The target is the bacterial acetyltransferase YpeA.

Target sequence: MKIRPFQPADEAGVIALWQACGLTRPWNDPHRDIQRKLGEQPELFLVATGADGALLGSAMVGFDGHRGWVYYLAVSPDHRRMAIGRALMHEAERLLTERGCPKINLLVRSSNAEVVAFYRRLGYTQDDVISLGRRLIHDT

Starting minibinder: MKELVREAFEGFKAYIEKEGATKRQIKLVSSLFSRAMRANIKANGNDPDAIKLLDEKVAKLLE

This is the structural model for those sequences.
Amino acid sequence: MKIRPFQPADEAGVIALWQACGLTRPWNDPHRDIQRKLGEQPELFLVATGADGALLGSAMVGFDGHRGWVYYLAVSPDHRRMAIGRALMHEAERLLTERGCPKINLLVRSSNAEVVAFYRRLGYTQDDVISLGRRLIHDT
Amino acid sequence: MKELVREAFEGFKAYIEKEGATKRQIKLVSSLFSRAMRANIKANGNDPDAIKLLDEKVAKLLE
Repeated sequence: MKIRPFQPADEAGVIALWQACGLTRPWNDPHRDIQRKLGEQPELFLVATGADGALLGSAMVGFDGHRGWVYYLAVSPDHRRMAIGRALMHEAERLLTERGCPKINLLVRSSNAEVVAFYRRLGYTQDDVISLGRRLIHDT
Repeated sequence: MKELVREAFEGFKAYIEKEGATKRQIKLVSSLFSRAMRANIKANGNDPDAIKLLDEKVAKLLE
């Protein structure tokens, strides 16, 4: 398994994986999300590939100068699924630490207990905050 | 779960059609989509009607 930056040839597989994992919403165009990310720290947009080059997962990583963020963590169904997710997060942590990032934030739907448990096994804890958002651009 | 399958598949299909993907590309990424969606359905109640809908949609796309 190899973890590397996203390449344009990966896009179809990455979007397929995101759609199938329920990570996209009707008001969010994943192609536009990728295009925006390619303009902002594209080297932190990660994919995991198998020995034959097959797409195994993705993680969209960013450092905003204060905190690191991980979006679009998606893993192909495989008997090694937990190991692939762990490897992607470990690489995200390494790259962000290298940049002087002191903490990673991420958001998980409160109903997704399996994903919460995955992050807790990696040492992530829930912050005592409320997440608030406002849509600025409508992709659709 | 059937509604999630419809929404996810229509987004996937729309992207493929917009990109003008070759037949070989469609087959490859449809396999990935189908496996990931099946795993998602199994993790969320394993609804047999959702599996059937997924299989029908993917088969039609690949015809």

Nothing here has been measured: every structure and every effect on binding is a computed prediction.

Round 1. R35I replaces an arginine on the binder's second helix with a branched, nonpolar isoleucine. The starting design has no reliable placement on the target, so R35 has no known partners. Is the binder with R35I expected to be weaker or stronger?

Prediction: Weaker. The variant cannot be placed reliably either, so there are no contacts to explain the decline. The starting design remains the best design so far.

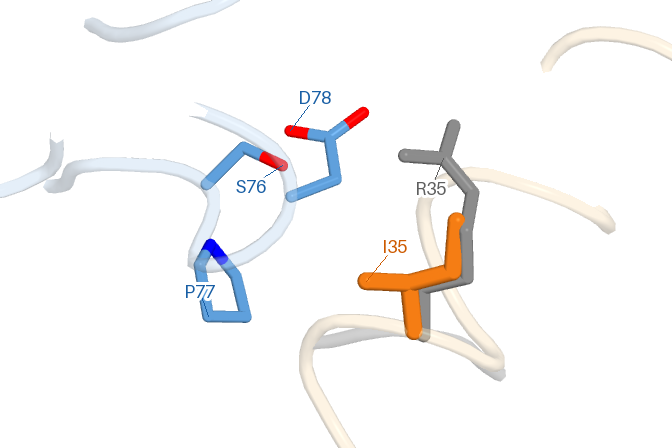
R35I is shown with target S76, P77 and D78, with the old side chain in gray, the new one in orange and the target's residues in blue. Here and below, any dashes link polar atoms that lie close in one sampled model; the text follows the consensus of the predictions, so the two can differ.

Round 2. A8L enlarges an alanine on the binder's first helix, whose contacts are likewise unknown. Does predicted binding survive A8L intact?

Prediction: No, it weakens. The added hydrophobic bulk does not settle the binder into a definite position, and the cause of the loss is unclear. The substitution is dropped.

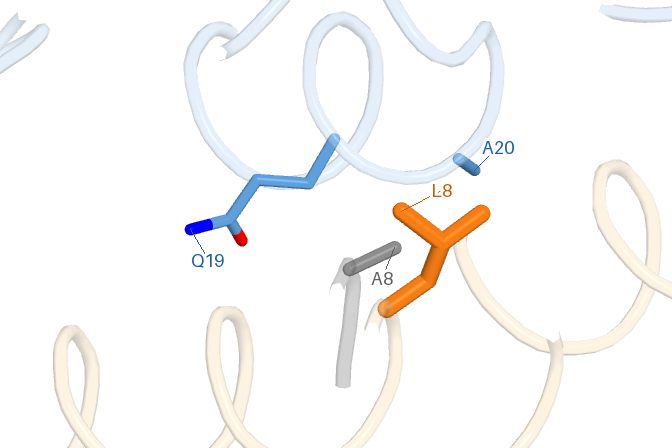
A8L is shown with target Q19 and A20.

Round 3. A36I/N40Y puts two larger side chains about a turn apart on the binder's second helix. Neither original residue can be assigned a target contact. How should this variant rank against the starting design in modelled binding?

Prediction: Below it. The placement is still uncertain, and the loss cannot be assigned to either substitution alone. Neither is kept.

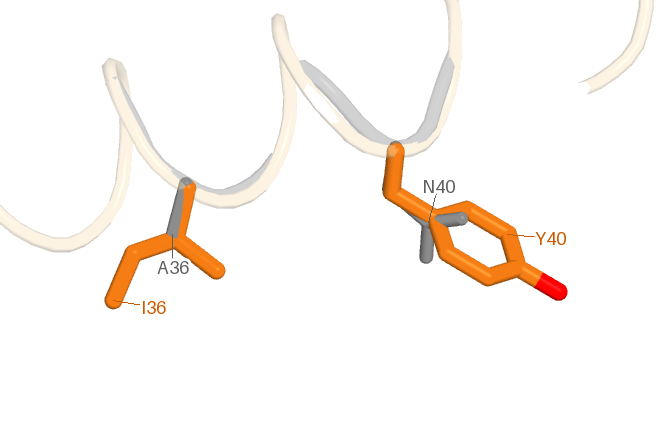
A36I/N40Y is shown with the old binder laid onto the new pose and no target residue near enough to draw.

Round 4. F12Y/A43Q adds a hydroxyl to an aromatic ring on the binder's first helix and puts a longer, polar side chain on the second. Neither old residue has dependable contacts. If the budget covers only variants expected to improve binding, does this one qualify?

Prediction: It qualifies; computed binding goes up. The binder now takes a well-defined position, with its Y12 lying against target A16 and Q19 and its Q43 just reaching target R81 and E114. Contacts from both helices may help fix its orientation, though this round cannot divide the credit. F12Y/A43Q becomes the best design so far.

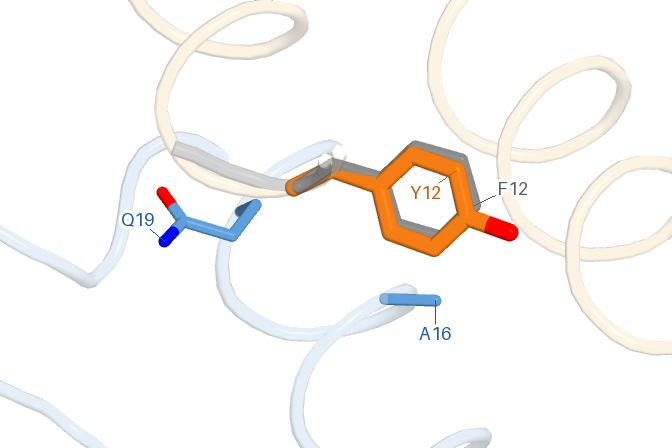
F12Y is shown with target A16 and Q19.

Round 5. I16Q exchanges a hydrophobic residue on the binder's first helix for a polar one. The isoleucine only grazes target A12. Is modelled binding weaker or stronger with I16Q?

Prediction: Much weaker. The binder no longer has a dependable position on the target. So light a contact hardly explains so large a loss; perhaps the isoleucine also helps hold the binder's helices together, a job that glutamine would do poorly. The binder keeps I16.

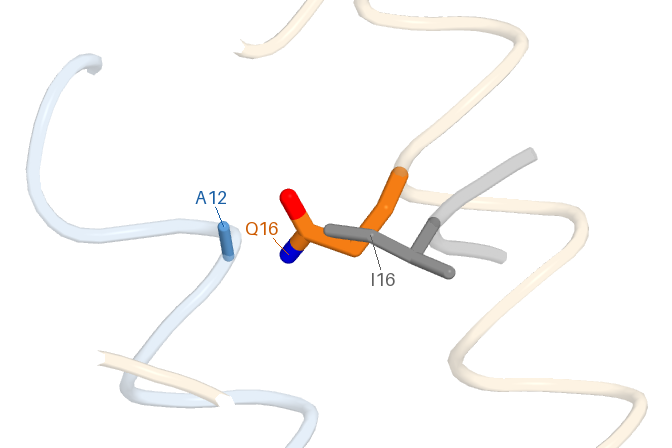
I16Q is shown with target A12.

Round 6. V29A trims a valine on the binder's second helix that rests against target A12. Does predicted binding come through V29A intact?

Prediction: Yes, and it improves. The alanine still meets target A12, and binder L32 gains a contact with target L17. The smaller side chain probably lets the helix settle more closely, bringing the two leucines together. V29A is carried forward with F12Y/A43Q.

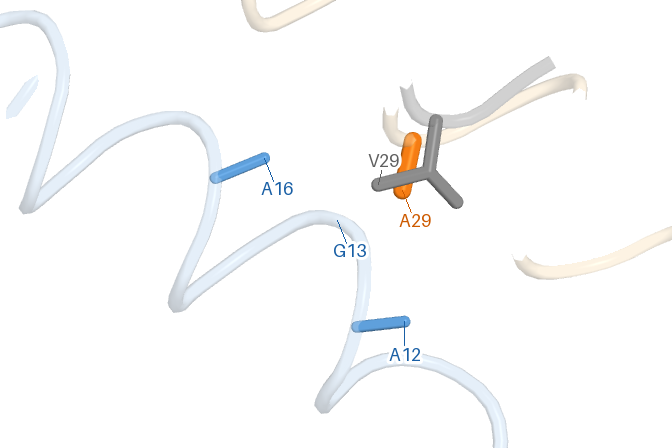
V29A is shown with target A12, G13 and A16.

Round 7. L32K puts a lysine on the binder's second helix, where leucine nestles against target G13, L17 and L55. Where should its computed binding rank against the best design so far?

Prediction: Far below. The variant cannot be positioned with any certainty. These target residues form a nonpolar patch, and burying a charged amine there would likely cost its interactions with water while offering no partner in return. The leucine stays.

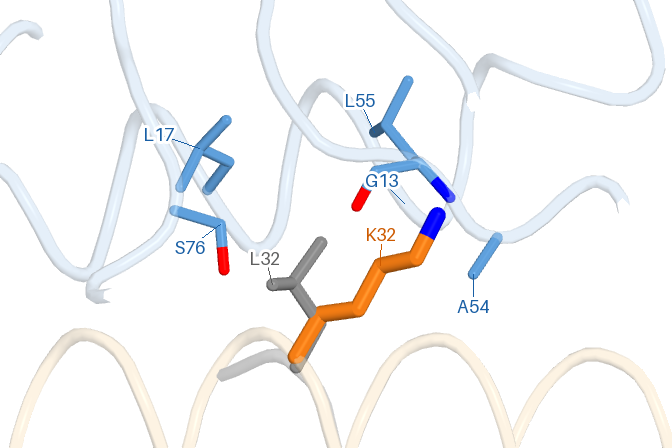
L32K is shown laid onto the earlier design's pose, with target G13, L17, A54, L55 and S76.

Round 8. Y15N/E19H changes two residues on the binder's first helix. Y15 lies across target E11, A12, I15 and H31, while E19 leans on target H31 and hydrogen-bonds to it. With funds only for predicted gains in binding, does Y15N/E19H qualify?

Prediction: It doesn't; modelled binding goes down. Binder N15 touches target I15 and P30, giving up the tyrosine's other partners. Binder H19 still meets target H31 but without the hydrogen bond. Losing the broad aromatic surface, the carboxylate's bond or both could account for the decline. Neither substitution is kept.

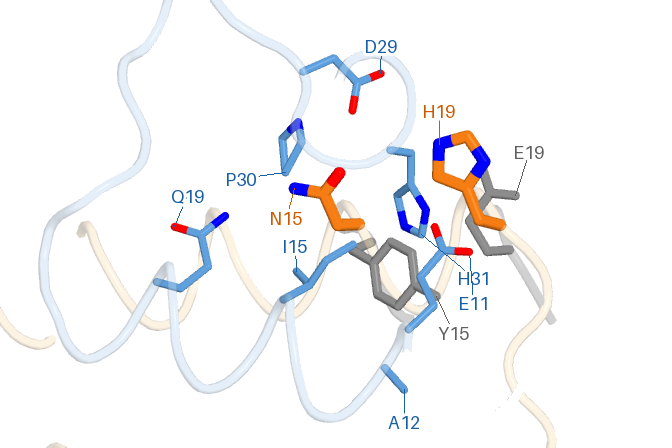
Y15N/E19H is shown with target E11, A12, I15, Q19, D29, P30 and H31.

Round 9. Q43A restores the binder's original alanine while leaving its Y12 in place. The glutamine makes only glancing contact with target R81 and E114. Should the binder with Q43A be expected to bind more weakly or more strongly?

Prediction: More weakly. The alanine has no lasting contact with the target. This isolates one half of round 4 and shows that the glutamine contributes in the present design, possibly because a long, polar side chain can reach charged neighbours that a methyl group cannot. The binder keeps Q43.

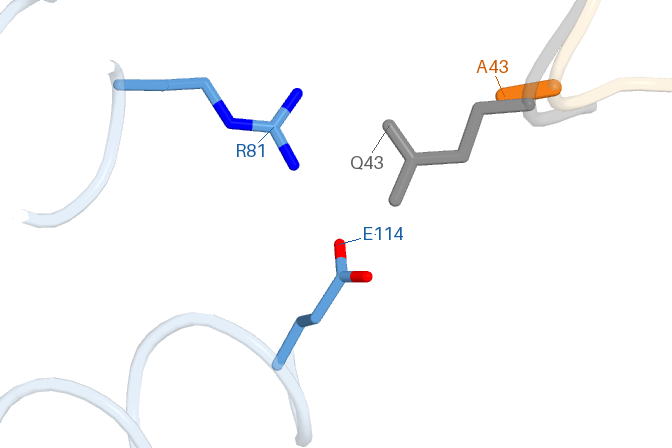
Q43A is shown with target R81 and E114.

Round 10. N40R puts a long, positively charged side chain on the binder's second helix, where asparagine hydrogen-bonds to the backbone of target A20. Does modelled binding survive N40R intact?

Prediction: Yes, and it improves. The arginine also bonds to the backbone of target A20, so the contacts alone do not explain the gain. Its reach and flexibility may allow a more comfortable bond, and arginine generally suits a helix better than asparagine does. N40R joins the best design so far.

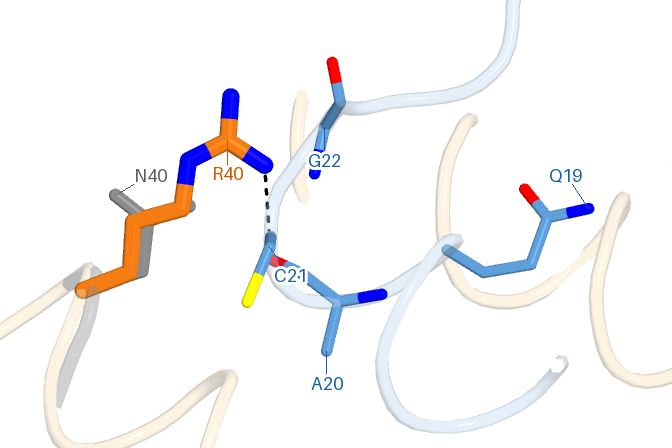
N40R is shown with target Q19, A20, C21 and G22.

Round 11. A29V returns valine to binder position 29, now with R40 present. The alanine sits against target A12. How should A29V rank against the best design so far in predicted binding?

Prediction: Below it. The valine touches target G13 as well as A12, but binder E19 loses its contact with target H31. As in round 6, the larger side chain seems to act as a wedge, so that extra contact here comes with a poorer fit elsewhere. The alanine is retained.

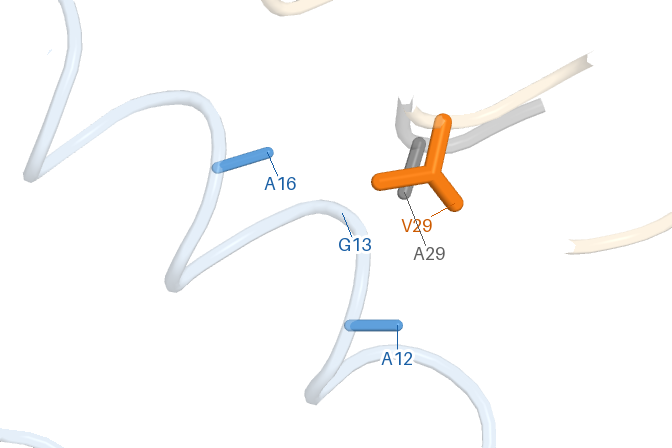
A29V is shown with target A12, G13 and A16.

Round 12. M37I/R40W alters two residues of the binder's second helix that meet target A20: M37 presses against it, and R40 hydrogen-bonds to its backbone. If only variants with better computed binding can be ordered, does this one make the cut?

Prediction: It doesn't; computed binding falls sharply. No trustworthy arrangement of the complex remains. Branched isoleucine and bulky tryptophan may fail to fit where two flexible side chains do, and the backbone bond may be lost, but neither substitution can be blamed alone. Both are discarded.

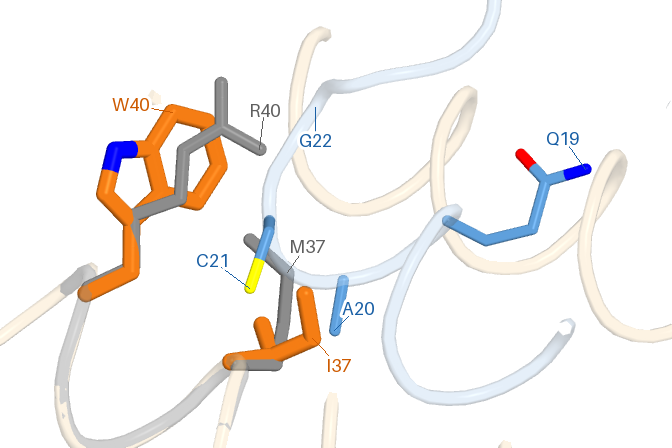
M37I/R40W is shown laid onto the earlier design's pose, with target Q19, A20, C21 and G22.

Round 13. A36K replaces a small residue on the binder's second helix that tucks against target P77. Is predicted binding weaker or stronger with A36K?

Prediction: Far weaker. The binder loses its defined position on the target. The space beside the proline ring probably suits a methyl group and leaves little room for a long, charged chain. The loss with A36I/N40Y is compatible with a size limit, although that paired change is weak evidence. The binder keeps A36.

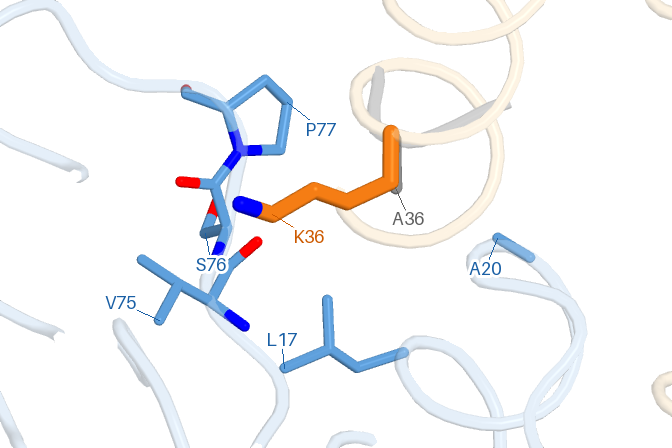
A36K is shown laid onto the earlier design's pose, with target L17, A20, V75, S76 and P77.

Round 14. Y12L swaps an aromatic side chain for an aliphatic one on the binder's first helix. The tyrosine rests on target A16 and Q19. Does computed binding survive Y12L intact?

Prediction: Yes, essentially intact. The leucine keeps the contact with target A16 but not Q19. Elsewhere, binder A8 now touches target Q19, binder E19 hydrogen-bonds to target H31, and binder R35 forms a salt bridge with target D78. These adjustments may offset the smaller side chain, and the ring appears dispensable. With no clear gain, the binder retains Y12.

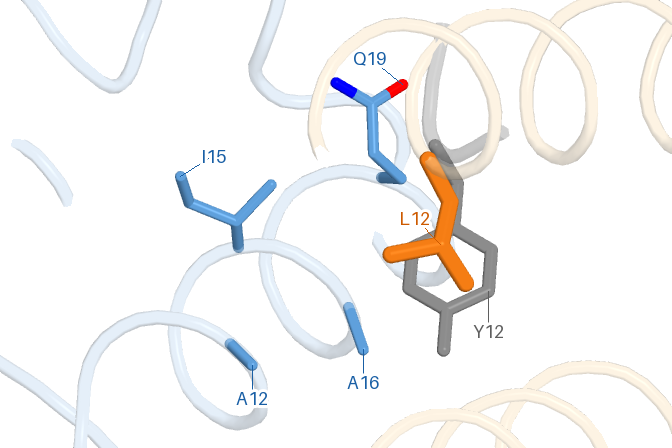
Y12L is shown with target A12, I15, A16 and Q19.

Round 15. Q25E adds a negative charge, with little change in shape, early in the binder's second helix. The glutamine only brushes target A9 and A12. Where should Q25E rank against the best design so far in modelled binding?

Prediction: About level with it. The glutamate skims the same alanines, and binder E19 gains a hydrogen bond to target H31 without a clear net benefit. Binder position 25 probably lies at the rim of the interface, where either side chain can stay in water. The substitution is not adopted.

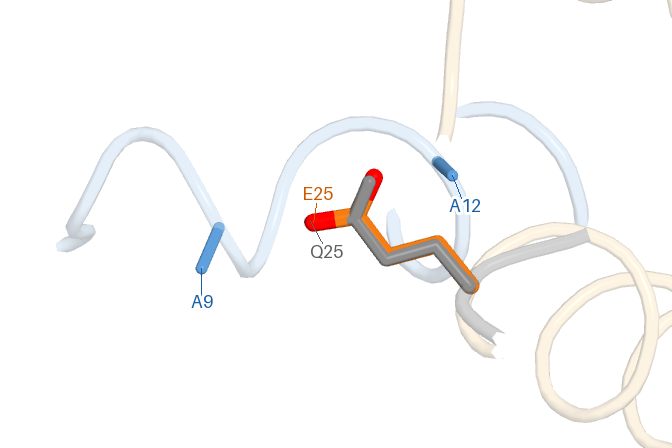
Q25E is shown with target A9 and A12.

Round 16. L4E replaces a leucine near the start of the binder's first helix with glutamate. The leucine has no consistent contact with the target. On a budget reserved for predicted improvements in binding, does L4E qualify?

Prediction: It qualifies; modelled binding goes up. The glutamate has no regular target partner either, so interface contacts do not explain the gain. A negative charge near a helix's amino end often stabilizes it, and something similar may help here. L4E is kept.

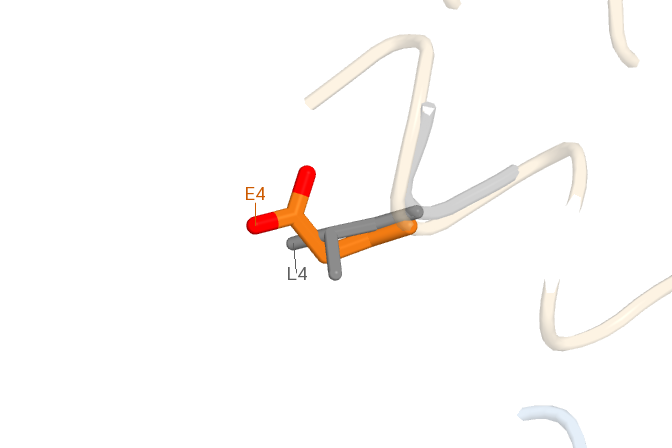
L4E is shown with no target residue close enough to draw.

The best design overall carries L4E/F12Y/V29A/N40R/A43Q. It is predicted to bind far better than the starting design, with a confidently modelled interface.

Final sequence: MKEEVREAFEGYKAYIEKEGATKRQIKLASSLFSRAMRARIKQNGNDPDAIKLLDEKVAKLLE

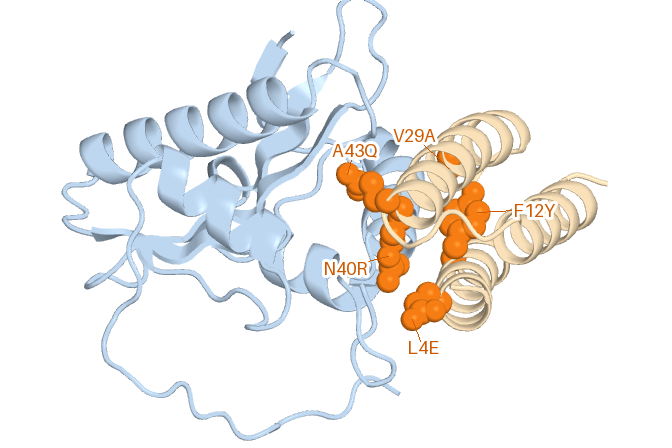
The whole final complex is shown with the target in pale blue, the binder in pale orange and the side chains that differ from the start as orange spheres.

The predictions favor a binder that lays two helices against the target helix running from A9 to C21, with close, mostly nonpolar packing. On the binder's second helix, they favor a hydrophobic L32 against target G13, L17 and L55, flanked by small alanines at position 29, facing target A12, and position 36, facing target P77. Arginine does better than asparagine at binder position 40, bonding to the backbone of target A20, and glutamine does better than alanine at position 43, near target R81 and E114. Binder F33 and M37 cover target A20, and binder A39 meets target P77, though none is tested alone.

On the binder's first helix, the predictions accept tyrosine or leucine at position 12, against target A16. They favor keeping the hydrophobic I16, along with Y15 and E19 as a pair beside target H31. Binder K18 adds an untested salt bridge to target D29, and away from the interface, glutamate is preferred to leucine at binder position 4.

The binder changes that the predictions most disfavor are lysine at 32 or 36, glutamine at 16 and the M37I/R40W pair. Even valine at 29 appears too large, despite touching more of the target.